The target is an AMP-binding protein from Enterobacterales, possibly a single domain of it.

Target sequence: AQLVMAPPDAHRDPEALQQLFARYKVTTTHFVPSMLAAFVAALDHPAAIACCASLRNVFCSGAALPTDLSRSWETLTRVPLHNL

Starting minibinder sequence: DPVFPPPILSADDDELFIFKAGGDVALVAPRTPDDFERRARRVARALERALNDRYPDEDFEATVVRDGDVIIIRLPIRRQ

Structure prediction before any mutation:
Amino acid sequence: AQLVMAPPDAHRDPEALQQLFARYKVTTTHFVPSMLAAFVAALDHPAAIACCASLRNVFCSGAALPTDLSRSWETLTRVPLHNL
Amino acid sequence: DPVFPPPILSADDDELFIFKAGGDVALVAPRTPDDFERRARRVARALERALNDRYPDEDFEATVVRDGDVIIIRLPIRRQ
């Protein structure tokens, strides 16, 4: 098992996260809802969505998760989103 | 099959560590710009302790490896 620690500020850079997901075949990650919203907004073309292909489980916590955001995530990626 | 529990919460308030043993690769993007390498070592020691407490017949040794601008924590079994 591995834990990849991204550099500071990567959490608010969706394109950097896309590259890291693809580079390390990330299976599991976590967002707060505001960062998830920014990340979903950046899934606006097929290559961006393809960077999520290795994800198996994504977790969200720290604030209320809007239902529309949750549905958008699952529609685009088909990856289970777990609200903690 | 060791399965880590729901997230190992960081005491530093901005991070959740979700970790599952086996072939999983978890990514954490810390929000704090503190000493990134020092934080990574602290996390590695905490994971090593938690795994060895949960699986006392194993001997996990966390290793910290820099790969460009990220830090990778690996959890191999050191010796039986």

Every structure described here, and every gain, loss or absence of change, is computed rather than measured.

The first variant combines R31T, D67Q and V70K. Binder Arg31 rests on target His11, binder Asp67 forms a salt bridge with target Arg23 and a hydrogen bond with Tyr24, and binder Val70 lies against target Val4 and Tyr24. In the prediction, these edits appear to compromise binding severely, and the starting design remains the parent sequence. No reliable placement emerges, perhaps because a charge pair is lost while lysine enters a hydrophobic contact.

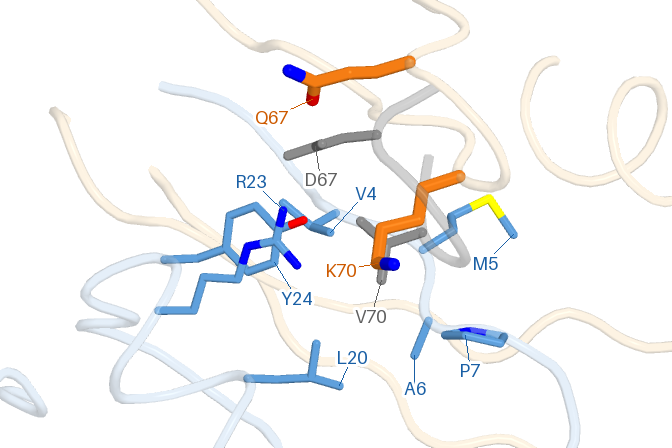
V70K and D67Q near target Val4, Arg23 and Tyr24, with old side chains gray, new ones orange and target residues blue. These views use one predicted model apiece and draw its polar contacts as dashes; the description keeps to bonds found in a majority of the models.

Next come A21P, F36L and I71R. Binder Ala21 grazes target Ala1, Phe36 covers target Met5, Ala6 and Pro7, and Ile71 shares a backbone hydrogen bond with target Met5. With these edits, the target is expected to find the binder a much tighter partner, and the variant becomes the parent sequence. Leu36 and Arg71 still engage target Met5, while Pro21 has no lasting contact. Binder Phe19 gains target Leu3 and Pro30 gains target Met5 and His11, although binder Ala40 and Ile73 leave Met5. The binder may seat better overall, but no single edit can be credited.

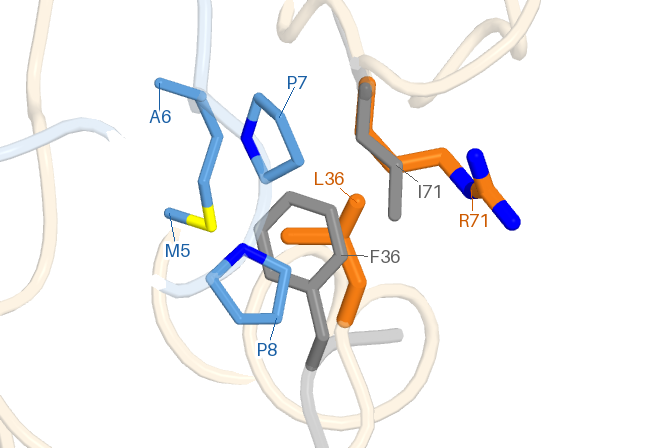
F36L and I71R beside target Met5, Ala6, Pro7 and Pro8.

L27S, V28N and P30M alter the binder's third strand and the following loop. Leu27 nestles among target Val4, Leu20, Phe21 and Val26, Val28 touches target Leu3, and Pro30 meets target Met5 and His11. Adding these edits should make predicted binding far weaker, and they are discarded. The binder cannot be placed with confidence, plausibly because small polar side chains cover this hydrophobic surface poorly.

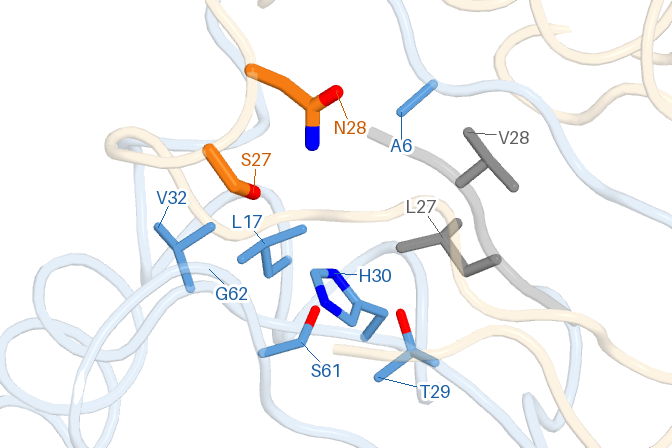
L27S and V28N, laid onto the parent's pose, near target Ala6, Leu17, Thr29 and His30.

Another variant pairs L27Y, facing the same hydrophobic cluster, with I72H, whose isoleucine contacts target Gln2 and Tyr24. The computed effect on binding is strongly unfavorable, so the parent sequence stays. No dependable complex results. Tyrosine may be too bulky or polar for the cluster, and histidine may replace isoleucine's packing poorly.

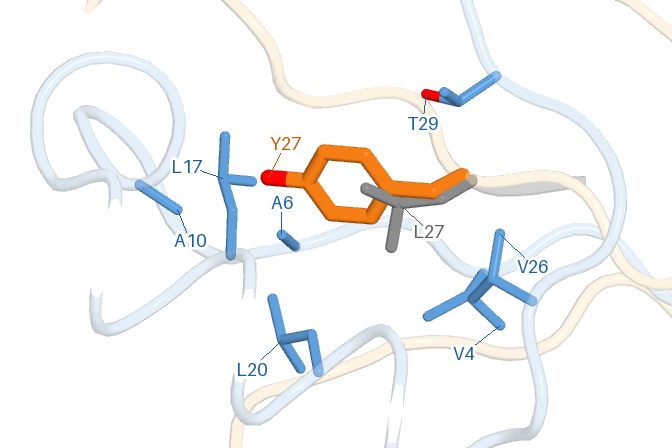
L27Y among target Val4, Leu17, Leu20 and Val26.

L27T and P30H replace that leucine and the binder proline beside target Met5 and His11. The prediction: a far worse binder, which is not kept. Its position is again unresolved. Serine, tyrosine and threonine are all more polar than leucine, suggesting that position 27 needs a nonpolar side chain, though none is tested alone.

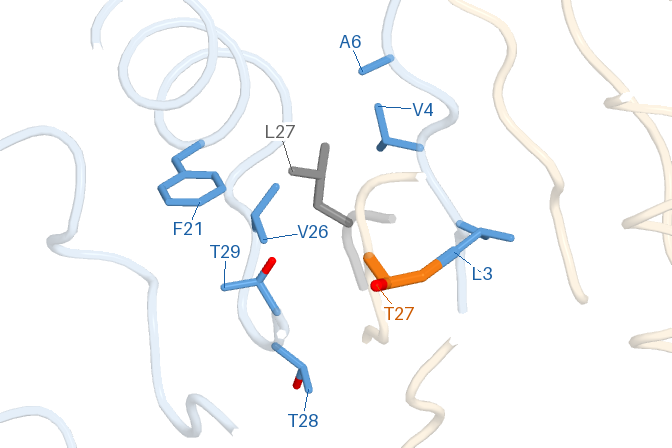
L27T near target Val4, Phe21 and Val26.

P6E and K20N fall in binder loops, where Pro6 has no persistent target contact and Lys20 brushes target Ala1. As modelled, the pair appears to boost binding, and both edits join the parent sequence. Neither new residue adds a contact. Binder Asp24 gains target Thr27 and Thr28, and binder Val25 gains target Tyr24, while binder Gly22 loses a backbone bond to target Ala1. The benefit may therefore be indirect.

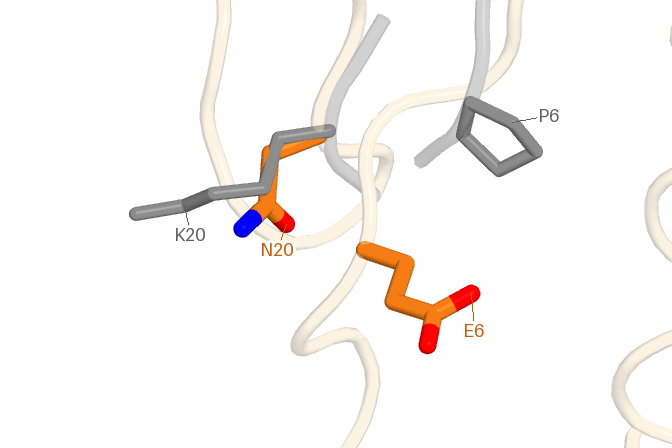
K20N and P6E, with no target residue close enough to draw.

R31L and R71M remove two binder arginines, the first lying on target His11 and the second bonded through its backbone to target Met5. The target is predicted to find this variant an essentially unchanged partner, and the parent sequence stands. Both contacts survive, suggesting that neither depends on a positive charge.

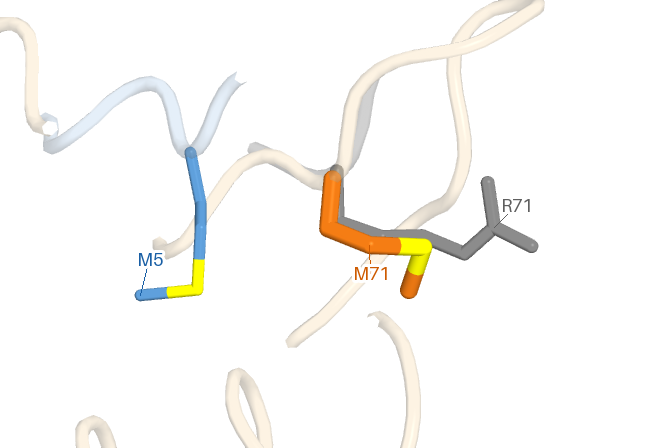
R71M beside target Met5.

R71K and L75F change binder residues that form backbone hydrogen bonds with target Met5 and Ala1, respectively. Adding them is expected to make binding little different, and they are not adopted. Both bonds persist, probably because strand pairing here asks little of the side chains.

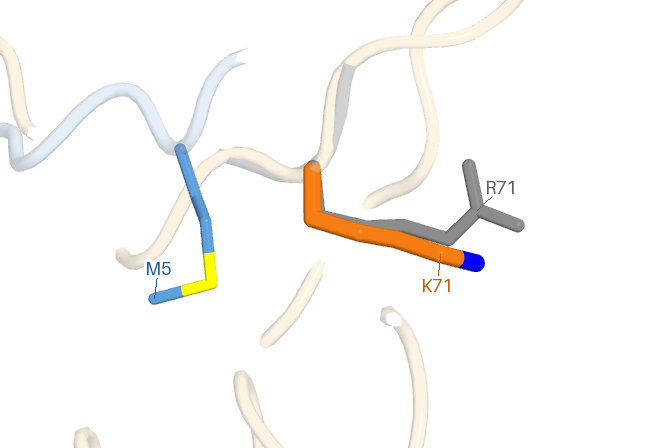
R71K beside target Met5.

The next variant carries P21V, V25R and R39L. Binder Pro21 skims target Ala1, Val25 sits against target Tyr24 and Val26, and Arg39 leans on target Met5. The modelled effect on binding is unfavorable, and the edits are dropped. Val21 contacts target Ala1 and Leu39 retains target Met5, but Arg25 turns toward target Lys25 and Thr27, giving up valine's packing and its backbone bond to target Thr28. That disturbance may explain the loss.

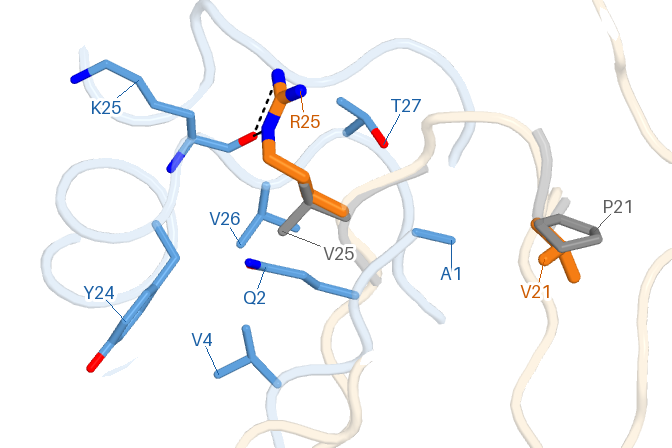
V25R and P21V near target Ala1 and Tyr24 through Thr27.

A11L, V28F and D35N follow. Of the binder residues replaced, only Val28 steadily engages the target, through backbone bonds to its Val4 and Ala6. The prediction: a better binder, which becomes the parent sequence. Phe28 keeps those bonds and adds packing against target Leu3 and Met5, while Leu11 and Asn35 make no stable contact. Extra hydrophobic coverage by the ring is the likeliest explanation, although V28F is not isolated.

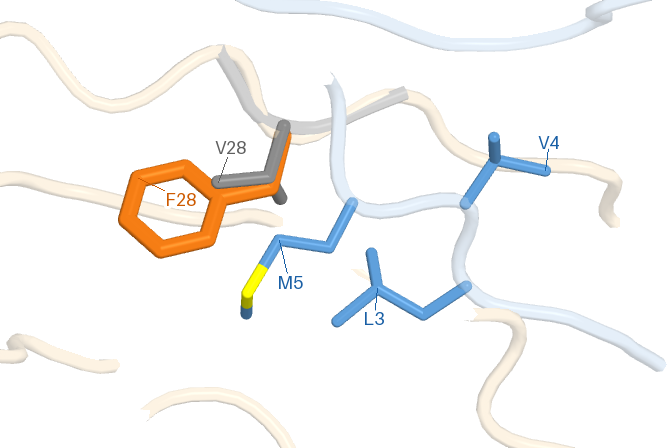
V28F beside target Leu3, Val4 and Met5.

L16E and R74K replace binder Leu16, which lies against target His30, and binder Arg74, which just reaches target Ala1 and Gln2. By the calculation, they appear to compromise binding and are set aside. Lys74 keeps the faint contacts, whereas Glu16 only grazes target His30. A carboxylate probably covers that ring less well than leucine does.

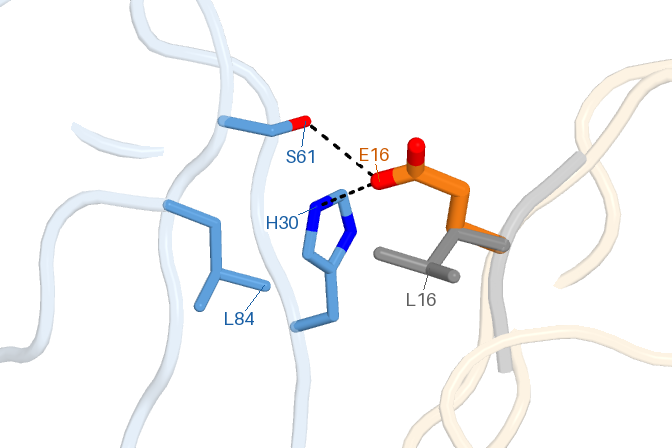
L16E near target His30, Ser61 and Leu84.

L16E, again removing the leucine on target His30, is then combined with S10R and D34G, at positions without stable target contacts. The target is expected to find this binder a looser partner, so the parent sequence is retained. Glu16 now hydrogen-bonds to target Ser61, which apparently does not repay the lost packing.

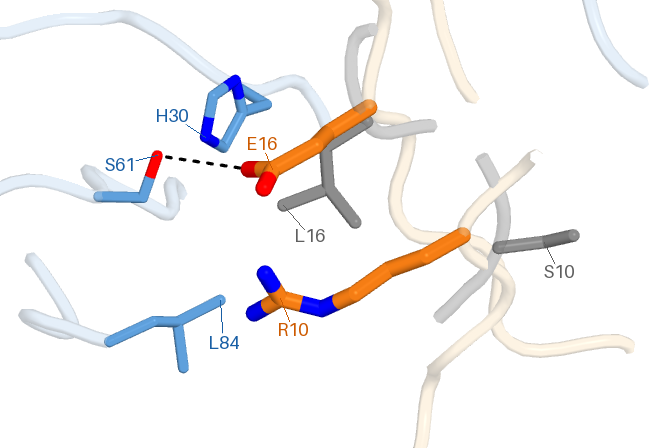
L16E and S10R, with target His30, Ser61 and Leu84.

A further variant joins L16E, opposite target His30, to R74Y, replacing the arginine at the fringe of target Ala1 and Gln2. Adding the pair should weaken predicted binding, and it is not kept. Tyr74 settles against target Gln2, but Glu16 only skims target His30, Ser61 and Leu84. The aromatic contact seems insufficient compensation.

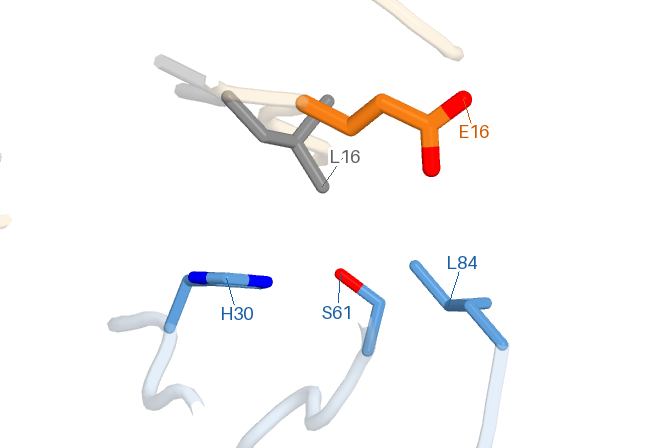
L16E beside target His30, Ser61 and Leu84.

S10R and L16E next accompany G23R. Binder Ser10 has no regular partner, Leu16 covers target His30, and the Gly23 backbone hydrogen-bonds to target Arg56. The computed effect on binding is unfavorable, leaving the parent sequence in place. Neither new arginine holds a contact, Glu16 touches the target only lightly, and binder Phe19 loses target Gln2 and Leu3. Repulsion between binder Arg23 and target Arg56 may contribute.

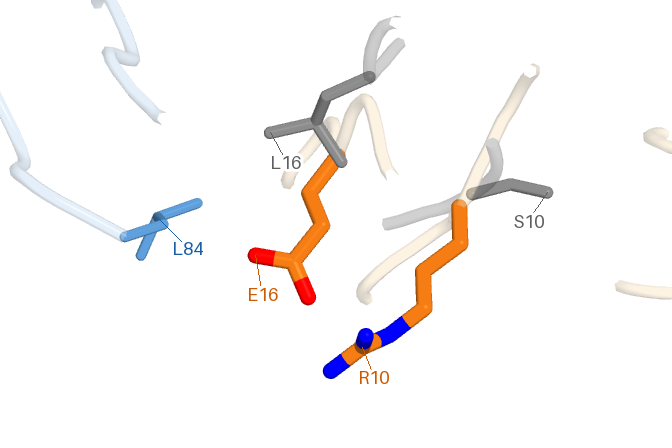
L16E and S10R near target Leu84, with the old binder laid onto the new pose.

L16E is also tried with D34G alone, replacing the leucine on target His30 and a loop aspartate with no steady partner. The prediction: a worse binder, also rejected. Glu16 scarcely reaches target His30. The recurring loss with different companion edits points to L16E as the probable cause.

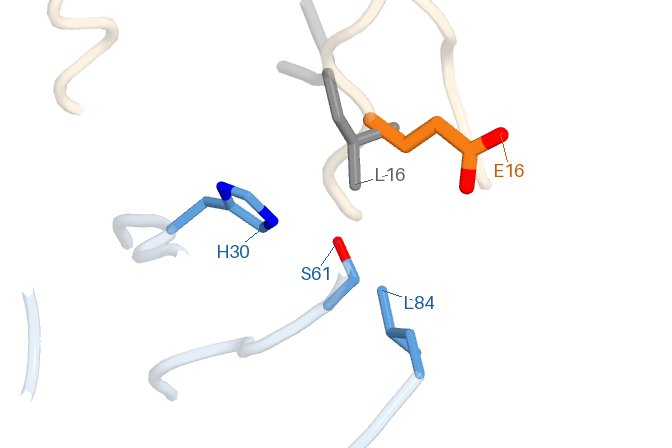
L16E with target His30, Ser61 and Leu84.

I18L and I73Q replace binder Ile18, which contacts target His30 and Phe59, and binder Ile73, which both packs against target Leu3 and pairs with its backbone. The target is predicted to find this variant a much looser partner, and it is discarded. Neither new residue maintains a contact; binder Leu16 also loses target His30, and binder Phe17 and Phe19 lose target Leu3. The branched, strand-favoring isoleucines may brace this whole surface, though their roles cannot be separated.

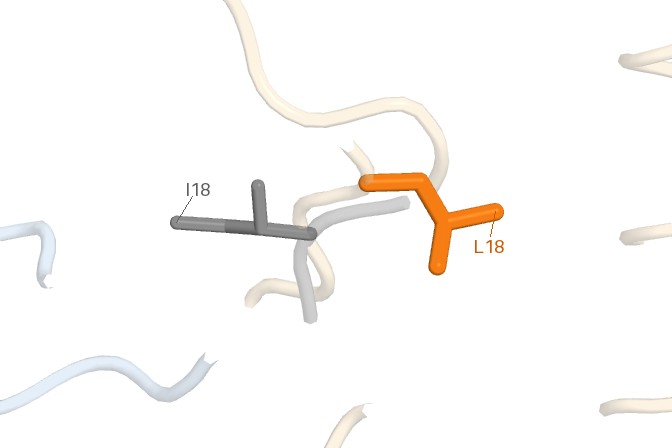
I18L, with the old binder laid onto the new pose and no target residue close enough to draw.

D1G and R74K change binder Asp1, which has no stable contact, and Arg74, which brushes target Ala1 and Gln2. In the prediction they appear to be neutral, and the parent sequence is unchanged. Gly1 remains free and Lys74 stays marginal, further suggesting that L16E drives the loss when paired with R74K.

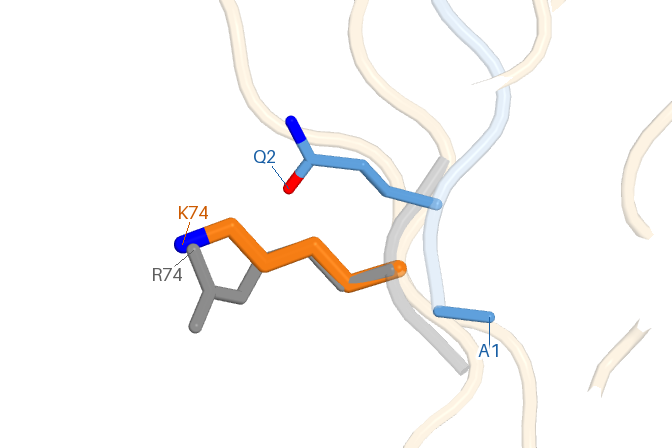
R74K near target Ala1 and Gln2.

The best design carries P6E, A11L, K20N, A21P, V28F, D35N, F36L and I71R. It is predicted to bind far better than the starting design, with a confidently modelled interface.

Final sequence: DPVFPEPILSLDDDELFIFNPGGDVALFAPRTPDNLERRARRVARALERALNDRYPDEDFEATVVRDGDVRIIRLPIRRQ

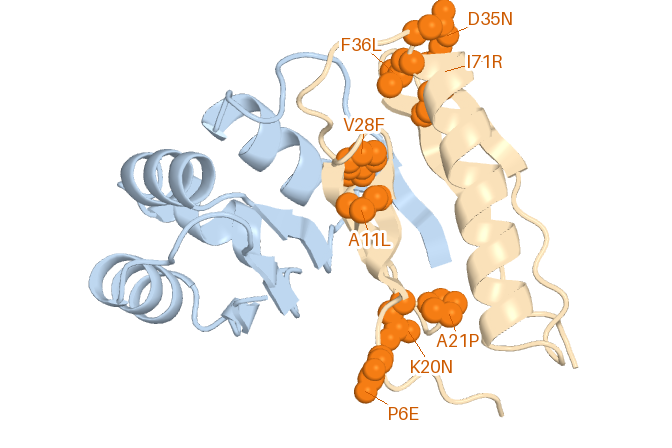
The final complex, with the target pale blue, the binder pale orange and side chains that differ from the start as orange spheres.

The predictions favor a binder whose strands, at positions 25 to 28 and 71 to 75, pair with the target's backbone along its first six residues and at Thr27 and Thr28. Hydrophobic side chains reinforce that pairing: valine at 25 against target Tyr24 and Val26, leucine at 27 against target Val4, Phe21 and Val26, and phenylalanine at 28 over target Leu3 and Met5. They also favor keeping binder Leu16 and Ile18 on target His30, Ile73 on target Leu3, Leu36 on target Met5, and Asp67 opposite target Arg23. Binder positions 71, 74 and 75 seem more tolerant. Polar or charged replacements at 16, 25, 27 and 73 are disfavored, with the evidence strongest at 16 and 27, although every such preference is inferred from edits made in combination.